The target is the DNA-directed RNA polymerase subunit beta from Rothia, possibly a single domain of it.

Target sequence: MSERERAETAQTQPEQQTQPEAQNQPEVGSQPGGLTPVERRILEVERRRFKHQGSKEKAIIAAGFTPIAYYQRLNVMLDDERVRAAAPQIIDVLRARRDTD

Starting minibinder sequence: SKEEKIKILEEVKKLFMEMILTHDEGENDKLEKKILDKLDKLAKEMGGSKEAIELIKELVEIVKAYNKKDNDDYDNDEAYAEVSSIIEKLKKQ

Predicted starting complex, target first:
């Protein structure tokens, strides 16, 4: 039973195939907008002004993430068109910065 | 000239983008100064247009407020959108 050649589908983005936002976006509380609660918390941290990196790290931890998990998830979010639609300006800024570093 | 105006405005947009991504107080102060110096030059060159001066003043206030805030009341996404909108309006002046 080989498989699951679904892997070859470039649409490994389940949110495009998962129409019920309340299902694949766990803990969604029926807030349609294309963002899960986890994604929303990450963007809330990203949209805040921090004068020091240590202050940002404290906010990341207070939001319920380790710094490693936070940035791993943020990196995935940068390439997600659904997330970009919800916060286009900050996503474009973050992507552009990575391209020039 | 119009080309010089557009060049200055794009430089301001890029500097503000760097402010959003930089969590270092000293670096952000340097970026703010660069932005304000460029906007001061632009204001002197466009001083004959009341609408342009008002837009430049609004942009100055946004940048200064952003640099002073270390709090929840400034949304980076919204701030960048406001800055970009004003810059596009100035390009058309």
């Amino acid at each position: 039973m080989s498989e699951r050649e679904r892997a070859e589908t470039a649409q490994t983005q389940p949110e495009q195939q998962t129409q019920p936002e309340a299902q694949n976006q766990p803990e969604v509380g029926s807030q349609p907008g294309g963002l899960t609660p986890v994604e929303r918390r990450i963007l809330e941290v990203e949209r805040r002004r921090f004068k020091h990196q240590g202050s940002k790290e404290k906010a990341i931890i207070a939001a319920g993430f380790t710094p490693i998990a936070y940035y791993q998830r943020l990196n995935v979010m940068l390439d997600d068109e659904r997330v970009r639609a919800a916060a286009p300006q900050i996503i474009d800024v973050l992507r552009a910065r990575r391209d020039t570093d | 000239s119009k080309e010089e105006k557009i060049k200055i405005l794009e430089e301001v947009k890029k500097l503000f983008m760097e402010m959003i991504l930089t969590h270092d107080e000293g670096e952000n102060d340097k970026l703010e100064k660069k932005i304000l110096d460029k906007l001061d030059k632009l204001a002197k060159e466009m001083g004959g247009s009341k609408e342009a001066i008002e837009l430049i003043k609004e942009l100055v206030e946004i940048v200064k407020a952003y640099n002073k805030k270390d709090n929840d009341d400034y949304d980076n996404d919204e701030a960048y959108a406001e800055v970009s909108s004003i810059i596009e309006k100035l390009k058309k002046q």

All structures and binding effects here are computed, not measured, and may be mistaken.

The first candidate carries the binder mutations p.Leu21Glu, p.Asn67Asp and p.Asn76Asp. Leu21, in helix 1, packs against target Val93, Leu94 and Arg97. Asn67, in helix 3, hydrogen-bonds to target Arg49, and Asn76, in helix 4, to the backbone of target Glu46, Arg47 and Arg48. The combination is predicted to destabilize the complex severely, and no reliable pose emerges. Plausibly, glutamate suits the hydrophobic patch poorly, and aspartate lacks the amide that lets asparagine donate hydrogen bonds.

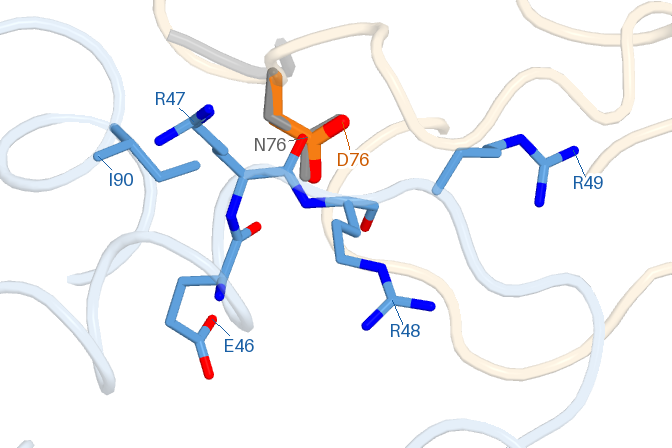
The p.Asn76Asp variant laid onto the parent pose near target Glu46 to Arg49, with the old side chain gray, the new one orange and target residues blue. In every panel, a dashed line is a polar contact in that particular model; the text follows the consensus of the predictions, so the two can differ.

Again from the starting sequence, p.Glu18Gln changes a helix 1 residue that grazes target Arg97, while p.Glu25Ile changes a helix 2 residue that forms a salt bridge and a backbone hydrogen bond with target Lys51. This candidate is predicted to bind far more weakly. Its placement is uncertain, and although both mutations remove negative charge near basic residues, the cause is unresolved.

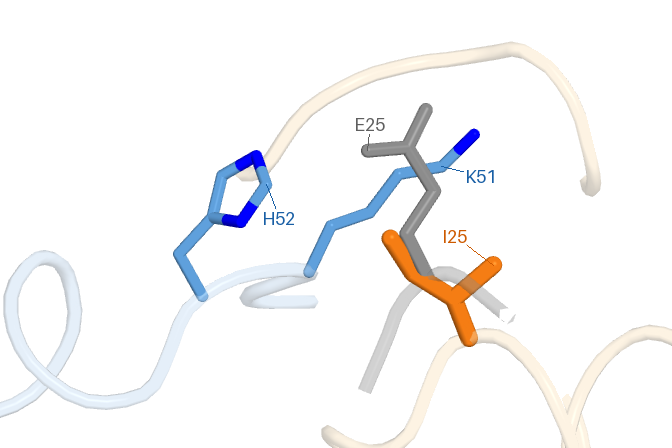
The p.Glu25Ile mutation beside target Lys51 and His52.

Next come p.Met17Lys, p.Leu21Gln, p.His23Asn and p.Asp75Asn. Met17, in helix 1, shares target Val93 with Leu21. In the binder's loops, His23 nestles against target His52, Gln53 and Lys56, and Asp75 pairs with target Arg47. The candidate underperforms badly in silico and finds no dependable pose. Losing a ring, a hydrophobic side chain and a salt bridge, while adding positive charge near a basic surface, could each contribute.

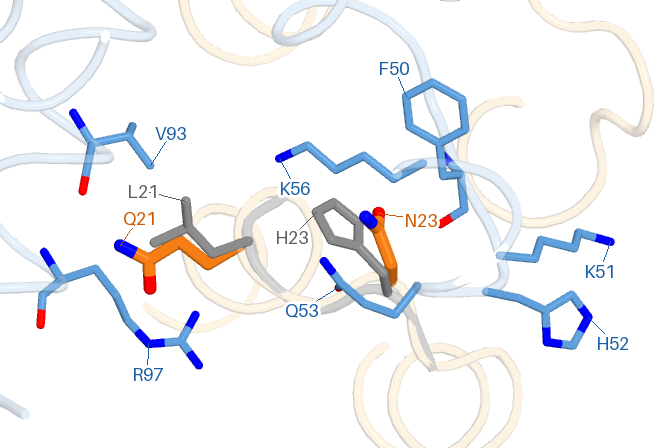
The p.His23Asn and p.Leu21Gln variant laid onto the parent pose, with target Phe50 to Gln53, Lys56, Val93 and Arg97.

Another candidate combines p.Glu25Phe, p.Asn28His, p.Asp70Thr and p.Ala81Leu. Glu25 and the loop residue Asp70 both hold target Lys51, Asn28 in helix 2 brushes target Arg49, and Ala81 in helix 4 rests on target Gln89. Predicted binding is much worse, with no trustworthy arrangement of the chains. The added bulk may crowd the interface, but no single mutation can be blamed.

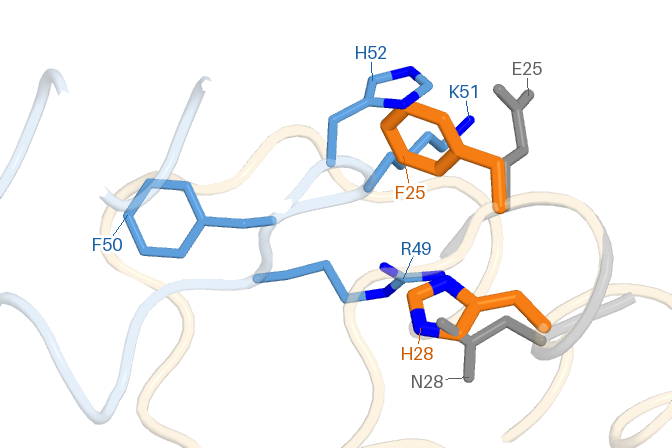
The p.Glu25Phe and p.Asn28His variant laid onto the parent pose near target Arg49 to His52.

The mutations p.Lys69Gln, p.Asp77Leu and p.Tyr80Thr alter a loop and helix 4. Lys69 lightly touches target Arg49 and Lys51, Asp77 hydrogen-bonds to the backbone of target Gln89 and Ile90, and Tyr80 lies against target Val93. Together they are predicted to destabilize the complex, and the pose is unreliable. Leucine cannot reproduce the hydrogen bonds of a carboxylate, and threonine probably covers less of the valine.

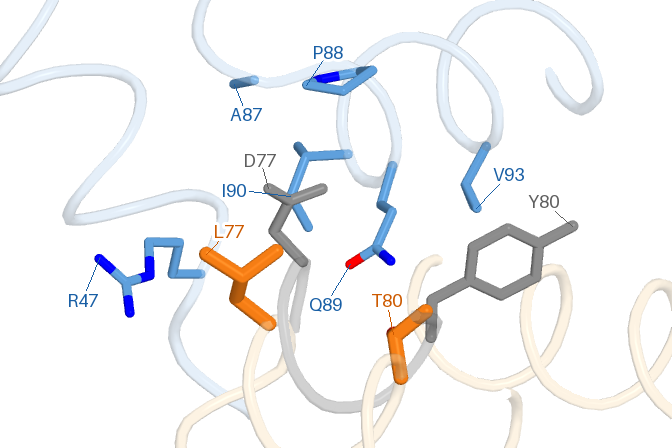
The p.Asp77Leu and p.Tyr80Thr mutations near target Arg47, Ala87 to Ile90 and Val93.

With p.Tyr66Trp, p.Asn76Ala and p.Tyr80Phe, the candidate changes a helix 3 residue that packs against target Arg49, the asparagine bonded to the target backbone, and the ring over target Val93. It is predicted to bind far worse and cannot be placed with confidence. The aromatic exchanges are fairly conservative, so the missing Asn76 amide is a reasonable suspect, though it is not tested alone.

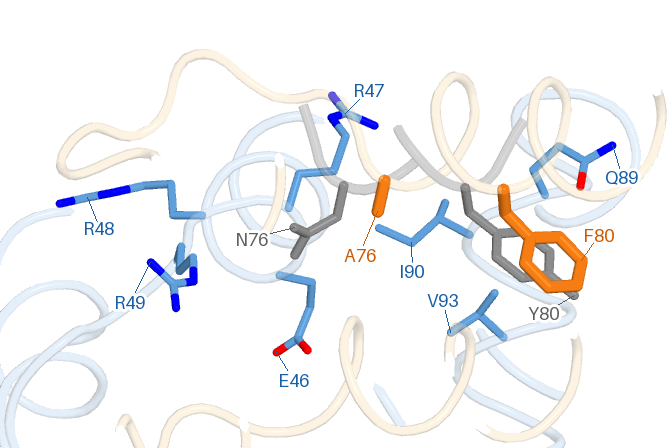
The p.Asn76Ala and p.Tyr80Phe mutations with target Glu46 to Arg49, Gln89, Ile90 and Val93.

The following candidate contains p.Lys2Asp in helix 1, p.Ser49Asp and p.Lys69Asn in loops, and p.Ser84Val in helix 4. Of the original residues, only Lys69 keeps any contact with the target, and that is faint. In silico it underperforms by a wide margin, without a credible pose. The contacts do not explain this result.

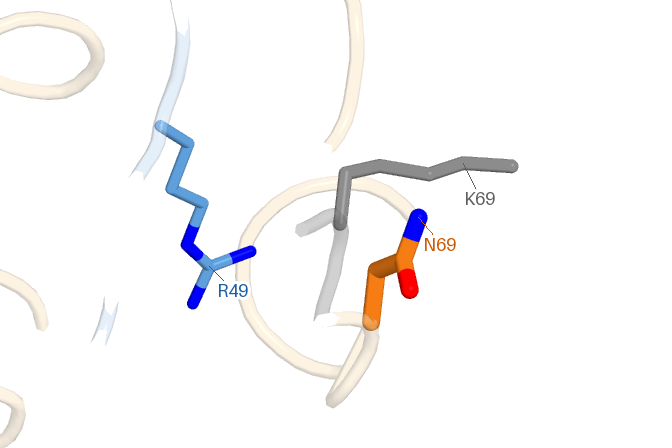
The p.Lys69Asn mutation beside target Arg49.

The pair p.Asp72Glu and p.Asp77Glu lengthens two acidic side chains. Asp72, in a loop, forms a salt bridge with target Arg48, while Asp77 meets the backbone of target Gln89 and Ile90. This candidate is predicted to bind far more tightly and becomes the parent sequence. Glu77 keeps those hydrogen bonds and also packs against target Arg47 and Ala87, whereas Glu72 has no stable contact. Elsewhere, Met17 gains target Gln89 and Ile90 and Glu18 bonds to target Arg97, while Leu21, His23 and Tyr66 give up some contact. The longer reach of Glu77 may seat the binder better, although the two mutations are not separated.

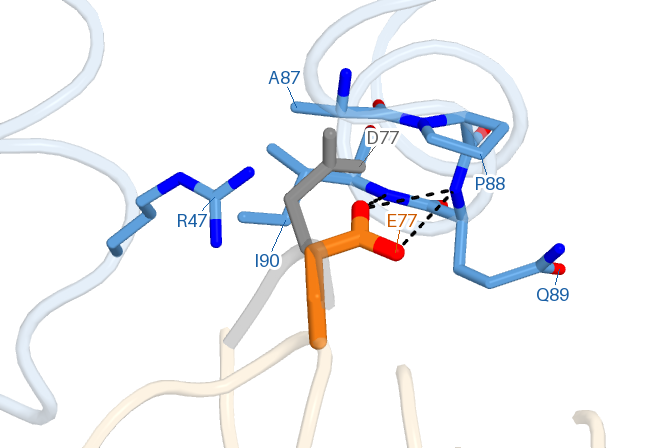
The p.Asp77Glu mutation with target Arg47 and Ala87 to Ile90.

This new parent sequence receives p.Ile20Asp, p.Leu21Tyr, p.Thr22Asp and p.Asp70Gln. At the end of helix 1, Ile20 packs against target Arg49 and Leu21 against target Ile90 and Val93. The loop residues Thr22 and Asp70 hydrogen-bond to target Arg97 and the Lys51 backbone, respectively. A large destabilization of the complex is predicted, and no convincing pose remains. Position 21 may need a compact hydrophobic side chain, which would also fit the earlier glutamate and glutamine results.

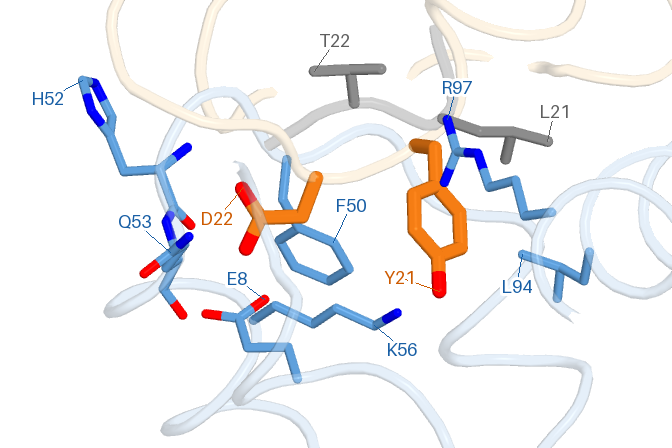
The p.Leu21Tyr and p.Thr22Asp variant laid onto the parent pose, with target residues including His52, Lys56, Leu94 and Arg97.

Next are p.Asp24Ala, p.Tyr66Phe, p.Asn67Val and p.Glu77Met. The loop residue Asp24 shares a backbone hydrogen bond with target Lys51, Tyr66 bonds to target Arg49, Asn67 bonds to both, and Glu77 holds the backbone of target Gln89 and Ile90. The candidate is predicted to bind much more weakly. Ala24 only skims Lys51, Phe66 adds packing on Arg49, and Val67 retains just its backbone bond to Arg49. Met77 reaches target Val93 but loses the hydrogen bonds. His23 regains bonds, while Met17 and Glu18 lose the contacts they had acquired. Extra nonpolar contact seems not to repay the lost polar interactions.

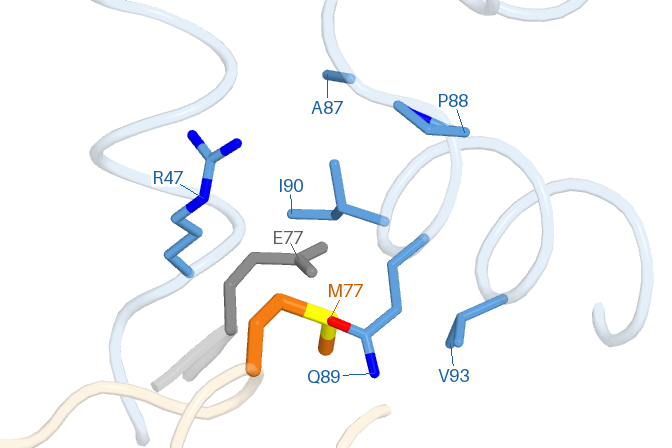
The p.Glu77Met mutation near target Arg47, Ala87 to Ile90 and Val93.

In p.Asp75Ser with p.Glu77Leu, both replaced residues touch target Arg47, Asp75 through a salt bridge. The candidate falls far below the parent sequence in silico and has no settled pose. Neither new side chain is charged, so the binder probably loses both its pairing with Arg47 and its grip on the nearby target backbone.

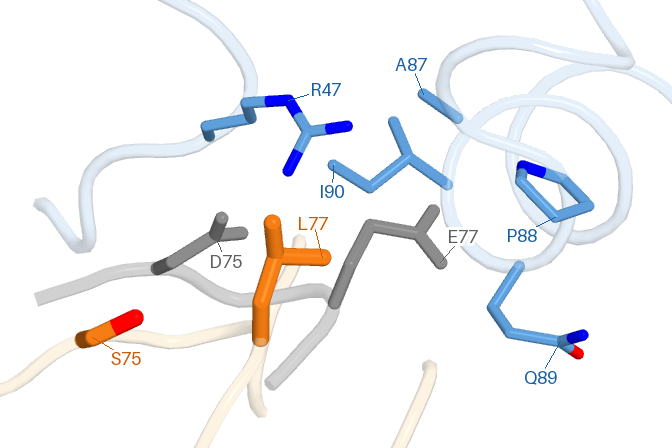
The p.Glu77Leu and p.Asp75Ser variant laid onto the parent pose near target Arg47 and Ala87 to Ile90.

A further candidate joins p.Glu77Leu to p.Glu25Ile, p.Asn28Gln and p.Asn67Tyr. In the parent sequence, Glu77 bonds to the backbone of target Gln89 and Ile90, Glu25 contacts target Lys51 and His52, and both asparagines hydrogen-bond to target Arg49. Binding is predicted to be far worse, and the pose is again uncertain. Leucine at 77 is a recurring suspect, but the other mutations may matter too.

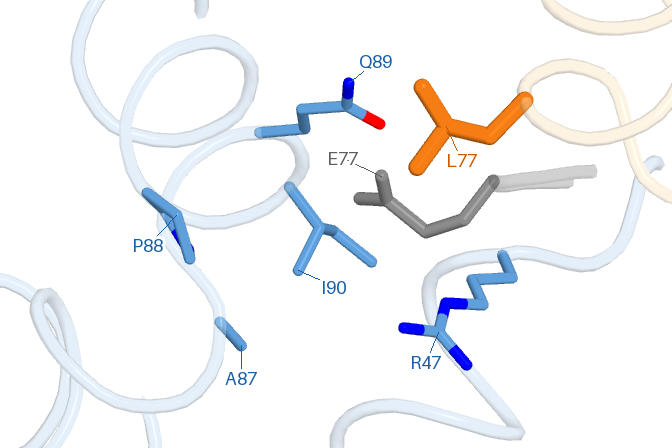
The p.Glu77Leu mutation with target Arg47 and Ala87 to Ile90.

The mutations p.Asp75Glu and p.Glu77Lys lengthen the salt-bridge partner of target Arg47 and reverse the charge that faces target Gln89 and Ile90. They are predicted to destabilize the complex greatly, leaving no reliable pose. Lysine cannot accept hydrogen bonds from the backbone and would probably be repelled by Arg47. Whether glutamate alone is tolerated at 75 remains unknown.

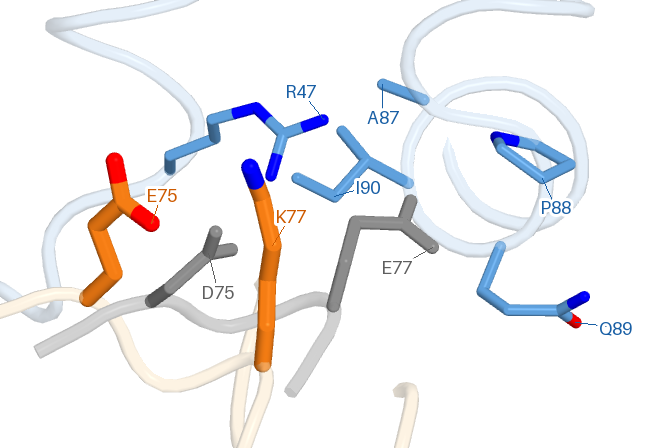
The p.Glu77Lys and p.Asp75Glu variant laid onto the parent pose near target Arg47 and Ala87 to Ile90.

Then come p.Lys14Arg, p.His23Tyr and p.Glu25Pro. Lys14, in helix 1, has no lasting target contact. His23 packs among target Phe50, His52, Gln53 and Lys56, and Glu25 forms its salt bridge and backbone bond with target Lys51. The candidate outperforms the parent sequence in silico and replaces it. Arg14 stays clear of the target, Tyr23 keeps the histidine's contacts, and Pro25 packs against Lys51 and His52 without either polar bond. Ile20 gains a backbone bond to target Arg49, and Asn67 a side-chain bond to Lys51. The larger ring may fill its site better, or proline may stiffen the start of helix 2. In either case, the Glu25 salt bridge appears dispensable here.

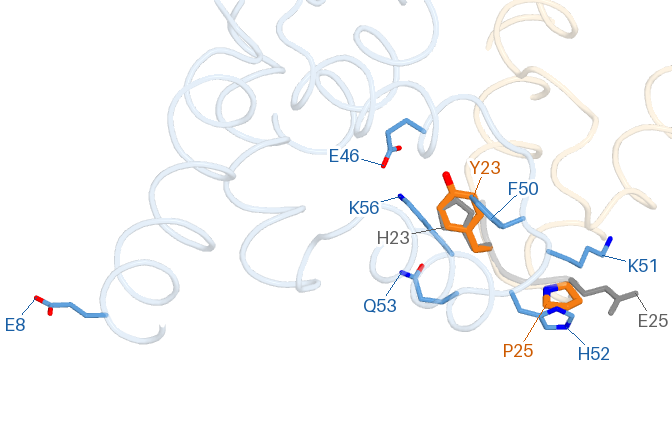
The p.His23Tyr and p.Glu25Pro mutations with target residues including Phe50 to Gln53 and Lys56.

Building on that sequence, a candidate adds p.Glu18Tyr, p.Met19Tyr, p.Ile20Gln and p.Glu77Thr. In helix 1, Glu18 now forms a salt bridge with target Arg97, and the backbones of Met19 and Ile20 bond to target Arg49. Glu77 still holds target Gln89 and Ile90. Much weaker binding is predicted, with no dependable placement. Tyrosine cannot form the salt bridge, and threonine is probably too short to substitute for the carboxylate at 77.

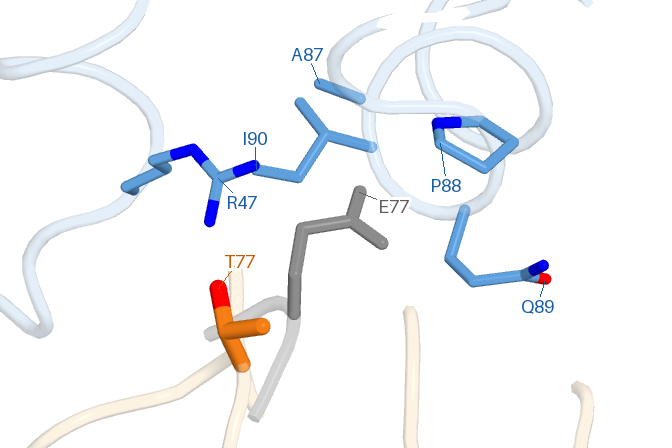
The p.Glu77Thr variant laid onto the parent pose near target Arg47 and Ala87 to Ile90.

The same parent sequence receives p.Met17Gln, p.Glu18Asp, p.Lys69Gly and p.Ala81Gly. Met17 packs against target Gln89, Ile90 and Val93, Glu18 pairs with target Arg97, the Lys69 backbone bonds to target Arg49, and Ala81 has no persistent contact. This candidate is predicted to bind better and is carried forward. Gln17 keeps only Val93, Asp18 preserves the salt bridge, Gly69 adds a backbone bond to target Lys51, and Gly81 grazes Gln89. Ile20 moves from Arg49 to Val93, and Leu21 packs against target Leu94 and Arg97, losing its backbone bond to the latter. Glycine may let the loop fit more closely, and helix 1 may settle better, but no one mutation earns the credit.

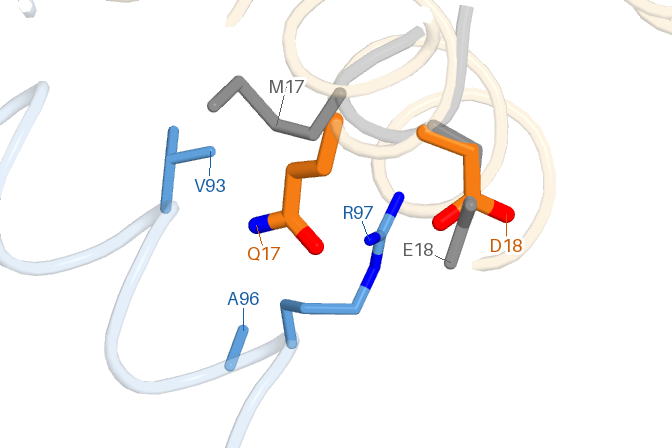
The p.Met17Gln and p.Glu18Asp mutations near target Val93, Ala96 and Arg97, with the old binder laid onto the new pose.

That candidate is the best overall. It is predicted to bind far better than the starting design, and its modelled interface is confident. It retains p.Lys14Arg, p.Met17Gln, p.Glu18Asp, p.His23Tyr, p.Glu25Pro, p.Lys69Gly, p.Asp72Glu, p.Asp77Glu and p.Ala81Gly.

Final sequence: SKEEKIKILEEVKRLFQDMILTYDPGENDKLEKKILDKLDKLAKEMGGSKEAIELIKELVEIVKAYNKGDNEDYDNEEAYGEVSSIIEKLKKQ

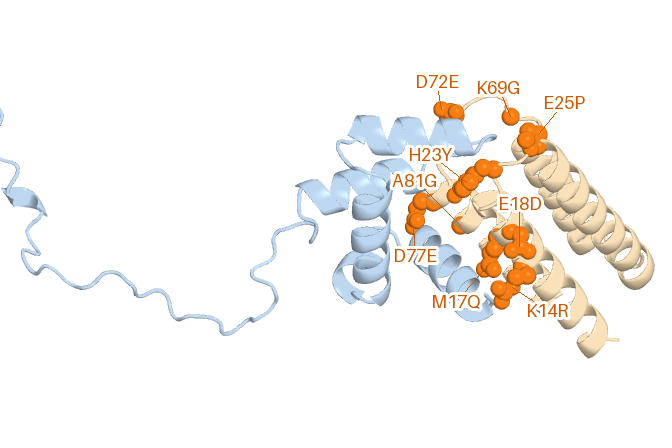
The whole final complex, with the target pale blue, the binder pale orange and side chains that differ from the start as orange spheres.

Against this target, the predictions favor acidic side chains facing the arginines: binder Asp18 at target Arg97, Asp75 at Arg47 and Glu72, which forms a salt bridge in the final model, at Arg48. They also favor hydrogen bonds to exposed target backbone, from the Asn76 amide to Glu46 and Arg48 and from the Glu77 carboxylate to Gln89 and Ile90. Compact hydrophobic Leu21, helped by Ile20 and Tyr80, covers the patch around target Val93. An aromatic ring at binder position 23 fits among target Phe50, His52, Gln53 and Lys56, while the backbone at binder positions 24, 66, 67 and 69 holds target Arg49 and Lys51.

The predictions disfavor candidates that lose the carboxylate at 77 or replace Leu21, Asp75 or Asn76, as well as those with bulky hydrophobic residues at 25, where proline is accommodated. Because every candidate combines several mutations, these preferences remain inferences, best supported at position 77, where the pattern recurs most often.